# Fitting an antibody to a cysteine-rich CPCC domain

A surface that mixes exposed hydrocarbon with acidic and basic side chains poses an awkward problem: a binder has to cover the greasy parts without stranding charges away from water. The target here, a cysteine-rich CPCC domain-containing protein from Bacillota, presented such a surface to an antibody Fv. Nothing was measured experimentally; all structures and binding effects were computational predictions.

Target sequence: MKKYRCLCCGNLTLATRAEYDICPVCFWEDDAYLMLDGDEMRFLYYEQKPLPEDLLNLHSGANHGLTLKEGQQNYKAFGACEKEMIPHVRKPKPFEKS

Starting Fv: VH: QVQLQESGPGLVKPSETLSLTCTVSGFSVGDQHWHWVRQAPGKGLEWLGVIFATESTAYNTPFTSRLTISVDTSKNQFSLKLSSVTAADTAVYYCARYRGGAYDHWGQGTLVTVSS VL: EIVLTQSPDFQSVTPKEKVTITCRASQSVGTALHWYQQKPDQSPKLLIKHASTLESGIPSRFSGSGSGTDFTLTINSLEAEDAATYYCQQPNIFGTTFGQGTKLEIK

The two are predicted to dock like this:
Amino acid sequence: MKKYRCLCCGNLTLATRAEYDICPVCFWEDDAYLMLDGDEMRFLYYEQKPLPEDLLNLHSGANHGLTLKEGQQNYKAFGACEKEMIPHVRKPKPFEKS
Amino acid sequence: QVQLQESGPGLVKPSETLSLTCTVSGFSVGDQHWHWVRQAPGKGLEWLGVIFATESTAYNTPFTSRLTISVDTSKNQFSLKLSSVTAADTAVYYCARYRGGAYDHWGQGTLVTVSS
Amino acid sequence: EIVLTQSPDFQSVTPKEKVTITCRASQSVGTALHWYQQKPDQSPKLLIKHASTLESGIPSRFSGSGSGTDFTLTINSLEAEDAATYYCQQPNIFGTTFGQGTKLEIK
């Protein structure tokens, strides 16, 4: 079954793309609003590195107004997209890593 | 198909513990996020709490001291216990699957009446 | 904490008419707002997800719109079977919030 990479933590954890699925590792919600470009080809950019700077600076309503960049910084700092998620996250499994 | 079915006593005495079970079929209980929602007669929907696929829980603030949600993966079930019930806890109780930001599957609901 | 306020609480409606129900969020939720229909003695049924996406199997007379704080559910030619209570819902993995409900009755 195909998994999609969480844009916040980078792990292959999501069953769907842009359907507000919650990453079990960092608890980032995969906000469809961040994918608003009427062109599904935009998903290919999200699989590449580095991510576009305009995507990193979009505010996600589903993630309480955090930008993706802030979520990524939080994950690196304390293992979750925001502090409230710390009790609920888990470490990535080996097959979820790139 | 995913199906959810609530079960448990329909009548509970005041001060006792309300205990319900949701039986899940068509999917593993361990892979999803499961919620309990209730509805008092003639009233709206009230979120009670969630058990995540990691088995950690979060509860609505008024219920944090009384509510326990747990999962039994061997039976493919998750459960609710609400202690120290009063008549205000009389409601239809629903279990539901949270996916893609929405509740896409609901149980039929079970009425629990708190009465002497 | 986000509060959802629906308007109206109750509306008596005539078949074939257009009906509009609103939901206002106390804070911006982007497009993360869903609509449910609940007929008497039934469990809620998902109608619209993410403000405007119609759930599979839902009649096309239902539509949703809005973003941020102001959202609308529209029924473009009311059928008698649409008499129900409608709820908006804001997803939050730590405390999902429902509106208080809007009851539609047939005149």
């Amino acid at each position: 079954m195909k998994k999609y990479r969480c844009l916040c933590c980078g792990n292959l954890t999501l069953a769907t793309r842009a359907e507000y699925d919650i990453c079990p590792v960092c608890f980032w919600e995969d906000d469809a609003y961040l994918m608003l470009d009427g062109d599904e080809m935009r998903f290919l950019y999200y699989e590449q590195k580095p991510l576009p700077e305009d995507l990193l600076n979009l505010h996600s309503g589903a993630n309480h107004g955090l930008t993706l960049k802030e979520g990524q910084q939080n994950y690196k700092a304390f293992g979750a997209c925001e502090k409230e998620m710390i009790p609920h996250v888990r470490k990535p499994k080996p097959f979820e890593k790139s | 198909q995913v199906q959810l079915q609530e079960s448990g006593p329909g009548l509970v005495k005041p001060s006792e513990t309300l205990s319900l079970t949701c039986t899940v079929s068509g999917f593993s209980v361990g892979d999803q996020h499961w919620h309990w929602v209730r509805q008092a007669p003639g009233k709206g929907l009230e979120w009670l709490g969630v058990i995540f696929a990691t088995e950690s829980t979060a509860y609505n603030t008024p219920f944090t001291s009384r509510l326990t949600i747990s999962v039994d993966t061997s039976k493919n079930q998750f459960s609710l216990k609400l202690s120290s019930v009063t008549a205000a806890d009389t409601a239809v109780y629903y279990c539901a699957r949270y996916r893609g930001g929405a509740y896409d599957h609901w149980g039929q609901g079970t009425l629990v009446t708190v009465s002497s | 904490e986000i509060v959802l306020t629906q308007s109206p609480d109750f509306q008596s409606v005539t078949p074939k008419e257009k009906v509009t129900i609103t939901c206002r969020a106390s804070q911006s939720v982007g497009t993360a707002l869903h609509w449910y229909q609940q007929k008497p003695d039934q469990s809620p049924k998902l109608l619209i997800k993410h403000a405007s996406t119609l759930e599979s199997g839902i009649p096309s007379r239902f539509s949703g719109s809005g973003s941020g704080t102001d959202f609308t559910l529209t029924i473009n030619s009311l059928e008698a079977e649409d008499a129900a209570t409608y709820y908006c819902q804001q997803p939050n993995i730590f405390g999902t919030t429902f509106g208080q409900g809007t009851k539609l009755e047939i005149k």

H: and L: mark the antibody's heavy and light chains, each numbered sequentially, and unprefixed residues belong to the target. Each trial was compared with the baseline, the best design up to that point.

## The third CDRs and CDR-H2

The first trial paired H:R99E with L:N92M, and computed binding was essentially unaltered. H:Arg99 in CDR-H3 had only grazed Thr16 and Asp21, and the glutamate found no lasting partner. In CDR-L3, methionine settled against His64, which the asparagine had merely brushed, while L:His50 gained a hydrogen bond to Tyr20. These contacts brought no net benefit, and neither swap was kept.

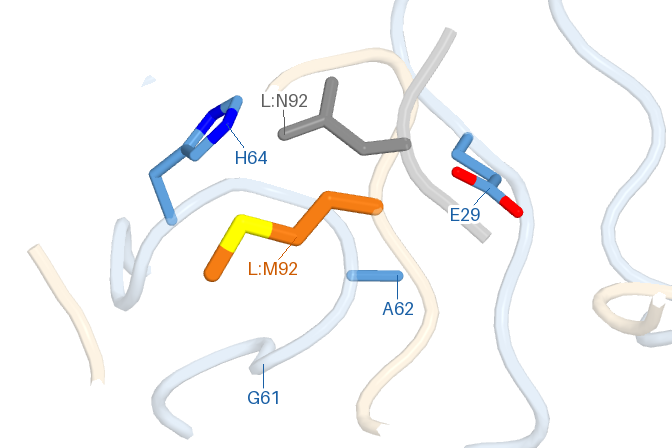
L:N92M beside Glu29, Ala62 and His64, with the old side chain in gray, the new one in orange and target residues in blue. Throughout, dashed lines are the polar contacts of just the one model drawn; some don't hold up in repeat predictions, and the text doesn't count them.

Next came H:F52I with L:I93M, which the modeling suggested loosened binding. H:Phe52 in CDR-H2 had rested on Phe27 and His88, and L:Ile93 on Ile22, Phe27 and Met85. The variant could not be placed reliably on the target. Both replacements were hydrophobic, so shape probably mattered around Phe27, though either could have been responsible. The starting design remained the baseline.

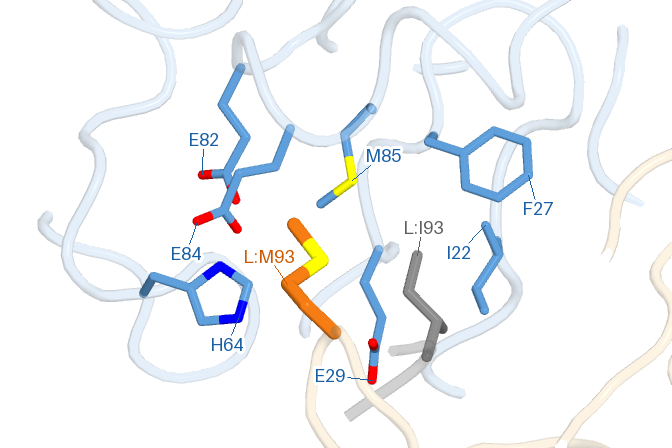
L:I93M laid onto the baseline pose, near Ile22, Phe27 and Met85.

For this Fv, H:T54S with H:G101R was predicted to help binding greatly. Serine preserved the threonine's hydrogen bond to the His88 backbone but leaned on Val89 instead of Arg90. Where H:Gly101 had hardly reached Glu19, Tyr20 and Glu29, arginine lay against Tyr20, Glu29 and Ala62 and formed a salt bridge with Glu29. Its long stem and charged tip plausibly suited an aromatic ring beside an acid.

The pose also shifted, adding salt bridges from H:Asp31 to Lys93 and from H:Arg99 to Asp21. This trial alone could not divide the credit, and both swaps entered the baseline.

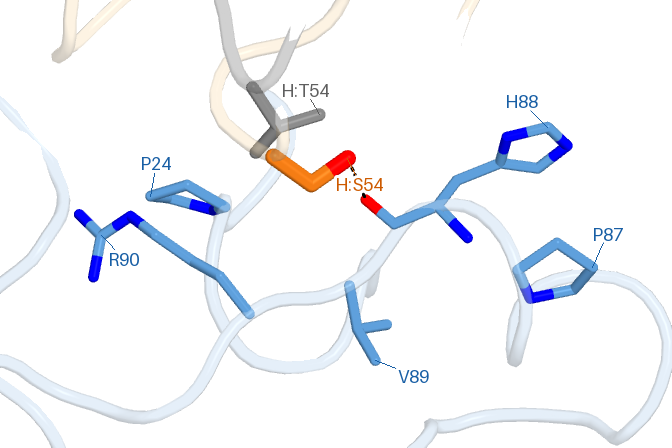
H:T54S beside His88, Val89 and Arg90.

## Around Ile22, Pro24 and Phe27

Against the new baseline, H:F52L was predicted to be about equivalent. Leucine covered Phe27 and His88 as phenylalanine had, suggesting that the aromatic ring was dispensable. Hydrogen bonds appeared from the H:Gly30 backbone to Arg90 and from H:His33 to the Ile22 backbone, and L:Ile93 came against Phe27, all without evident gain. The swap was not adopted in this trial.

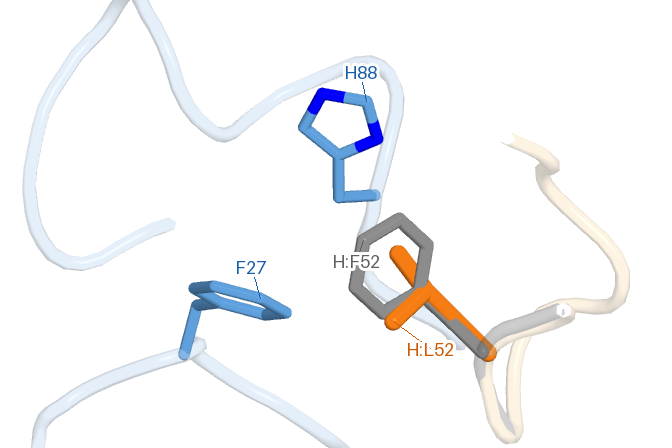
H:F52L with Phe27 and His88.

Combining H:H33Y with H:F52L gave tighter computed binding, and both were carried forward. In CDR-H1, the baseline's histidine had only skimmed Ile22 and Phe27, whereas tyrosine packed against Ile22 and hydrogen-bonded to its backbone. Leucine again covered Phe27 and His88. Since leucine alone had been neutral, the gain pointed to tyrosine, whose longer reach probably let it supply both nonpolar contact and a partner for the exposed main chain.

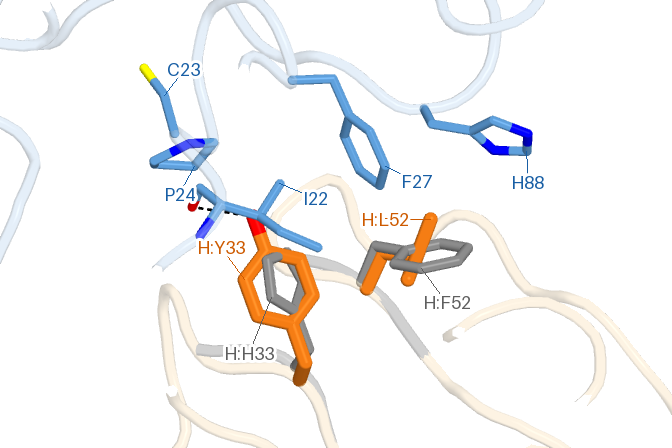
H:H33Y and H:F52L with Ile22, Pro24, Phe27 and His88.

The modeling suggested that H:G100E with L:I93L loosened binding severely, and the pair was dropped. H:Gly100 had hydrogen-bonded to Asp21 through its backbone, and L:Ile93 had sat on Ile22 and Phe27. No dependable pose emerged. A carboxylate near Asp21 and Glu19 might have been repelled, or leucine's different branching might have fitted poorly.

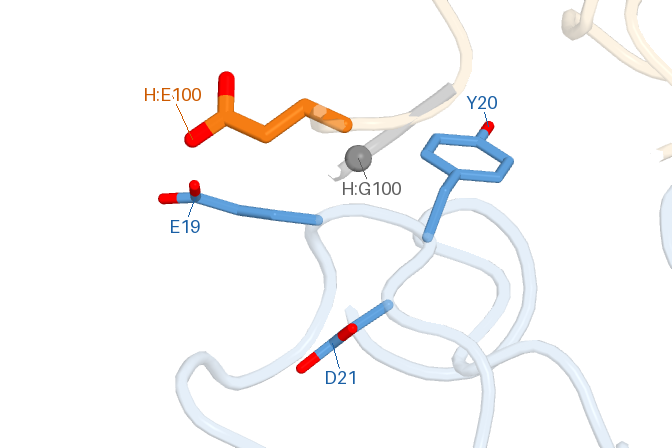
H:G100E near Glu19, Tyr20 and Asp21.

On its own, H:A53P was predicted to help binding, and it joined the baseline. Alanine at this CDR-H2 position had made only glancing contact with Pro24 and Arg90, while proline nestled against Pro24. The ring offered more nonpolar surface and may also have steadied the loop. H:Arg101 lost its packing against Glu29 but retained the salt bridge.

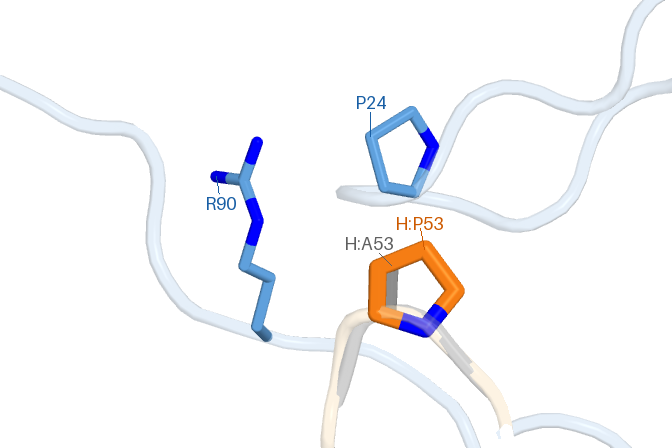
H:A53P beside Pro24 and Arg90.

## Around Asp21, Arg90 and Lys93

Relative to that baseline, H:R99S with L:F94Q came out far weaker in the prediction and was rejected. The pair removed both the arginine that bridged to Asp21 and the CDR-L3 ring that covered Phe27, Met85 and His88. With no trustworthy pose for the variant, the electrostatic and hydrophobic losses were both plausible causes.

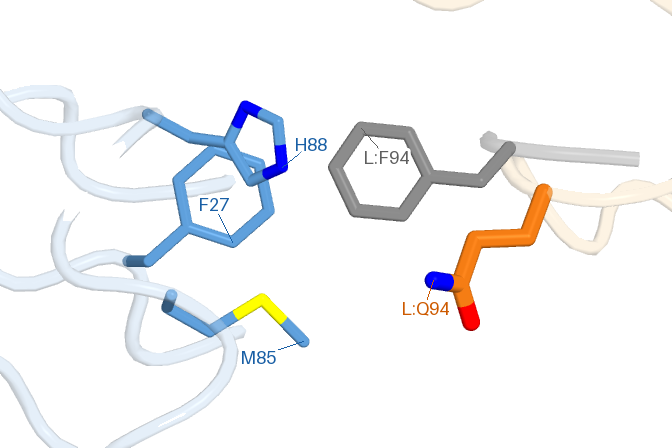
L:F94Q superimposed on the baseline pose, with Phe27, Met85 and His88.

For H:R99G alone, computed binding was far weaker, so arginine stayed. The salt bridge to Asp21 dwindled to a faint touch, and a glycine next to H:Gly100 may also have made the loop too flexible. Glutamate had been tolerated here in the first trial, before the pose shifted, which suggested that the arginine's value depended on how CDR-H3 was seated.

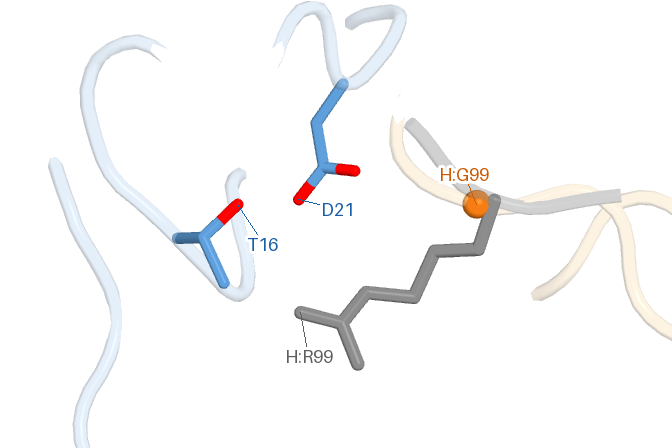
H:R99G with Thr16 and Asp21.

The modeled complex indicated that H:S54T, a return to the starting residue, loosened binding sharply. Threonine kept the hydrogen bond to the His88 backbone and the contact with Val89, but also pressed on Arg90. Meanwhile H:Asp31 lost its salt bridges to Arg90 and Lys93, along with an unfavorable approach to Glu96. The extra methyl group probably disturbed this charged neighborhood. Serine was retained, and the result hinted that it had contributed to the earlier paired gain.

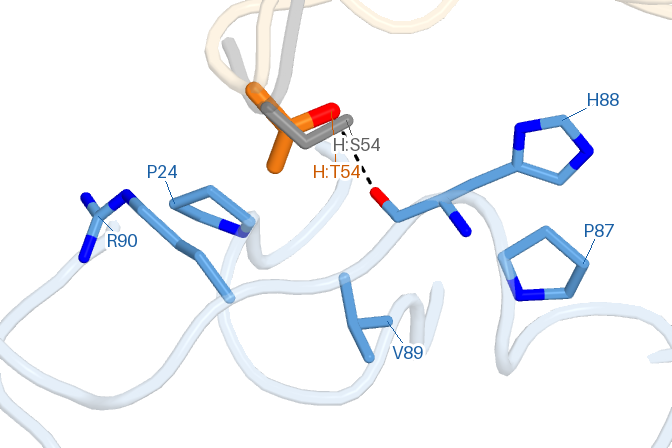
H:S54T next to His88, Val89 and Arg90.

Together, H:Q32D and H:L52F were predicted to be roughly binding-neutral, leaving the baseline unchanged. Neither H:Gln32 nor its replacement held a steady contact, and phenylalanine took over leucine's place on Phe27 and His88. H:Ser56 gained packing against His88, while H:Asp31 lost its bridge to Arg90 and its proximity to Glu96.

The bridge from H:Arg99 to Asp21 disappeared too. The contacts did not explain why that was tolerated, so the cost of H:R99G may have involved more than the ion pair.

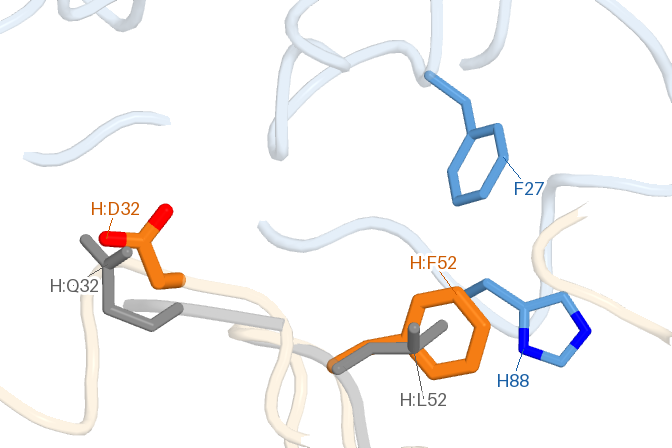
H:L52F and H:Q32D, shown with Phe27 and His88.

## The strand from Tyr20 to Ile22

Versus the baseline, predicted binding for H:Y33W with H:G100K was far weaker, and neither swap was kept. H:Tyr33 had gripped Ile22 by packing and a backbone hydrogen bond, while H:Gly100 bonded to the adjacent Asp21. The variant yielded no convincing pose. Lysine might have seemed a good match for this acidic stretch, but both swaps added bulk, and tryptophan also gave up the tyrosine hydroxyl.

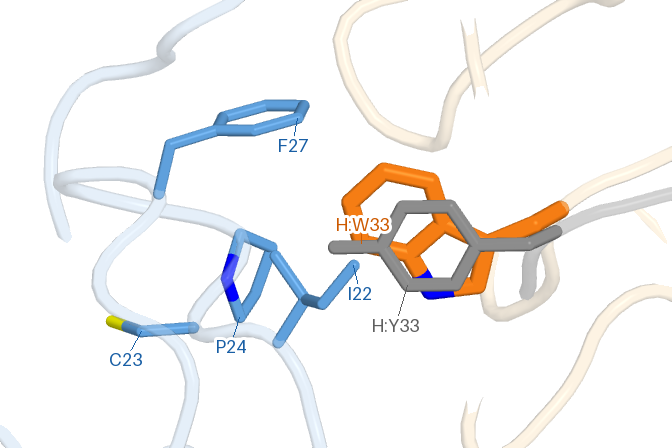
H:Y33W near Ile22, Cys23, Pro24 and Phe27.

The calculation for H:G100H with H:R101W gave much weaker binding, and the baseline stood. Again the complex was too uncertain to read. Tryptophan could in principle have covered Tyr20 and Ala62, but could not replace the salt bridge to Glu29. Acidic, basic and aromatic replacements of H:Gly100 had now all fared badly, consistent with little room near Asp21, although each had come with a second swap.

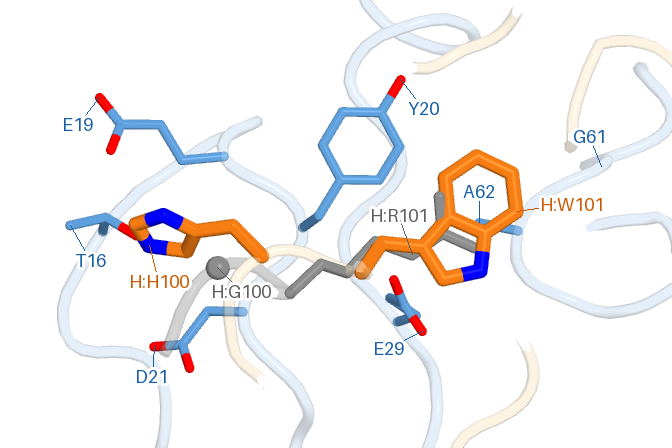
H:G100H and H:R101W among Tyr20, Asp21, Glu29 and Ala62.

## The light chain and the Met85–His88 surface

Modeling suggested that H:L52H with L:F94Y loosened binding greatly, and the pair was set aside. Both original residues had lain against Phe27 and His88, with L:Phe94 also reaching Met85. No reliable pose was found, but each swap brought polar atoms to a largely nonpolar contact, where shedding water could have been costly.

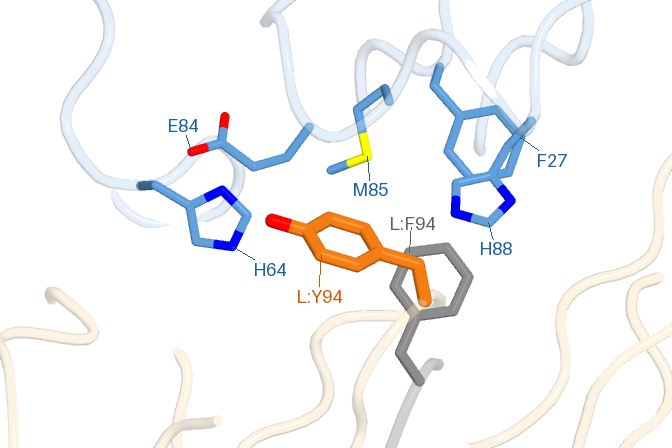
L:F94Y with Phe27, Glu84, Met85 and His88.

The pairing of H:R99H with L:F94H was predicted to hinder binding badly and was not kept. Histidine, shorter than arginine and mostly uncharged, was probably a poor partner for Asp21. It was also smaller and more polar than the phenylalanine that had covered Phe27, Met85 and His88. The variant had no settled pose against which to check either explanation.

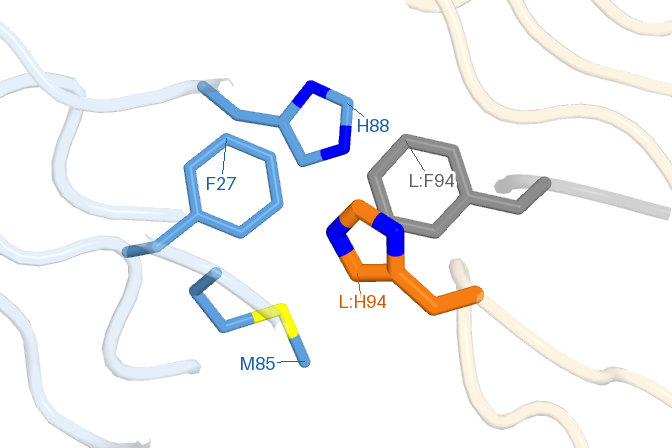
L:F94H beside Phe27, Met85 and His88.

Compared with the baseline, L:H50F with L:F94T was computed to bind far more weakly and was discarded. In CDR-L2, phenylalanine rested on Tyr20 as histidine had. L:Thr94, however, reached only His88, giving up Phe27 and Met85. The framework residue L:Lys49 lost its salt bridge to Glu19, and H:Arg101 traded packing against Ala62 for Glu29. Uncovering the hydrophobic patch was a likely cause, though L:Phe94 was never changed alone.

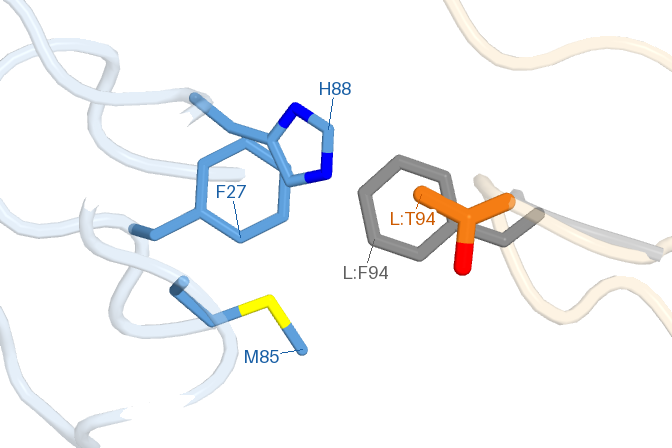
L:F94T with Phe27, Met85 and His88.

## The whole interface

The best-ranked design carried H:H33Y, H:F52L, H:A53P, H:T54S and H:G101R, with the light chain unchanged. It had a confidently modeled interface and was predicted to bind far better than the start.

Final Fv: VH: QVQLQESGPGLVKPSETLSLTCTVSGFSVGDQYWHWVRQAPGKGLEWLGVILPSESTAYNTPFTSRLTISVDTSKNQFSLKLSSVTAADTAVYYCARYRGRAYDHWGQGTLVTVSS VL: EIVLTQSPDFQSVTPKEKVTITCRASQSVGTALHWYQQKPDQSPKLLIKHASTLESGIPSRFSGSGSGTDFTLTINSLEAEDAATYYCQQPNIFGTTFGQGTKLEIK

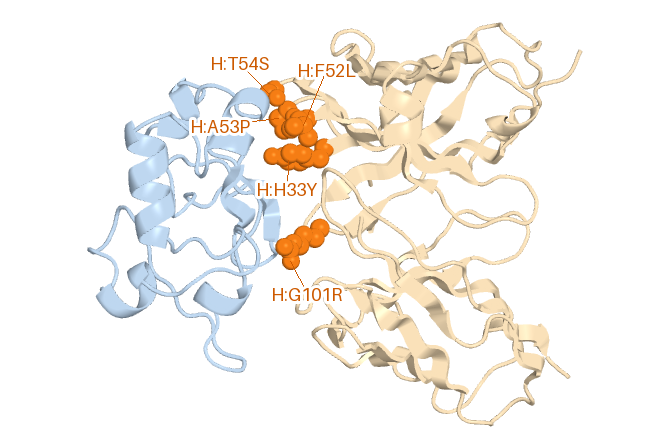
The whole final complex, with the target in pale blue, the Fv in pale orange and side chains that differ from the start as orange spheres.

The predictions favored well-fitted nonpolar cover for Ile22, Pro24, Phe27, Met85 and His88. That meant H:Tyr33, which also bonded to the target backbone, H:Pro53, L:Ile93, L:Phe94, and either H:Leu52 or H:Phe52. Small hydroxyl side chains, H:Ser54 and H:Ser56, supplied hydrogen bonds to His88.

Around that patch they favored complementary charges: H:Arg99, H:Arg101 and L:Lys49 facing Asp21, Glu29 and Glu19, and H:Asp31 facing Arg90 and Lys93.

The clearest things to avoid, each tested alone, were enlarging H:Ser54 to threonine and cutting H:Arg99 back to glycine. Paired swaps argued, less directly, against adding a side chain to H:Gly100, reshaping L:Ile93, replacing H:Tyr33 or H:Arg101 with tryptophan, and making L:Phe94 smaller or more polar.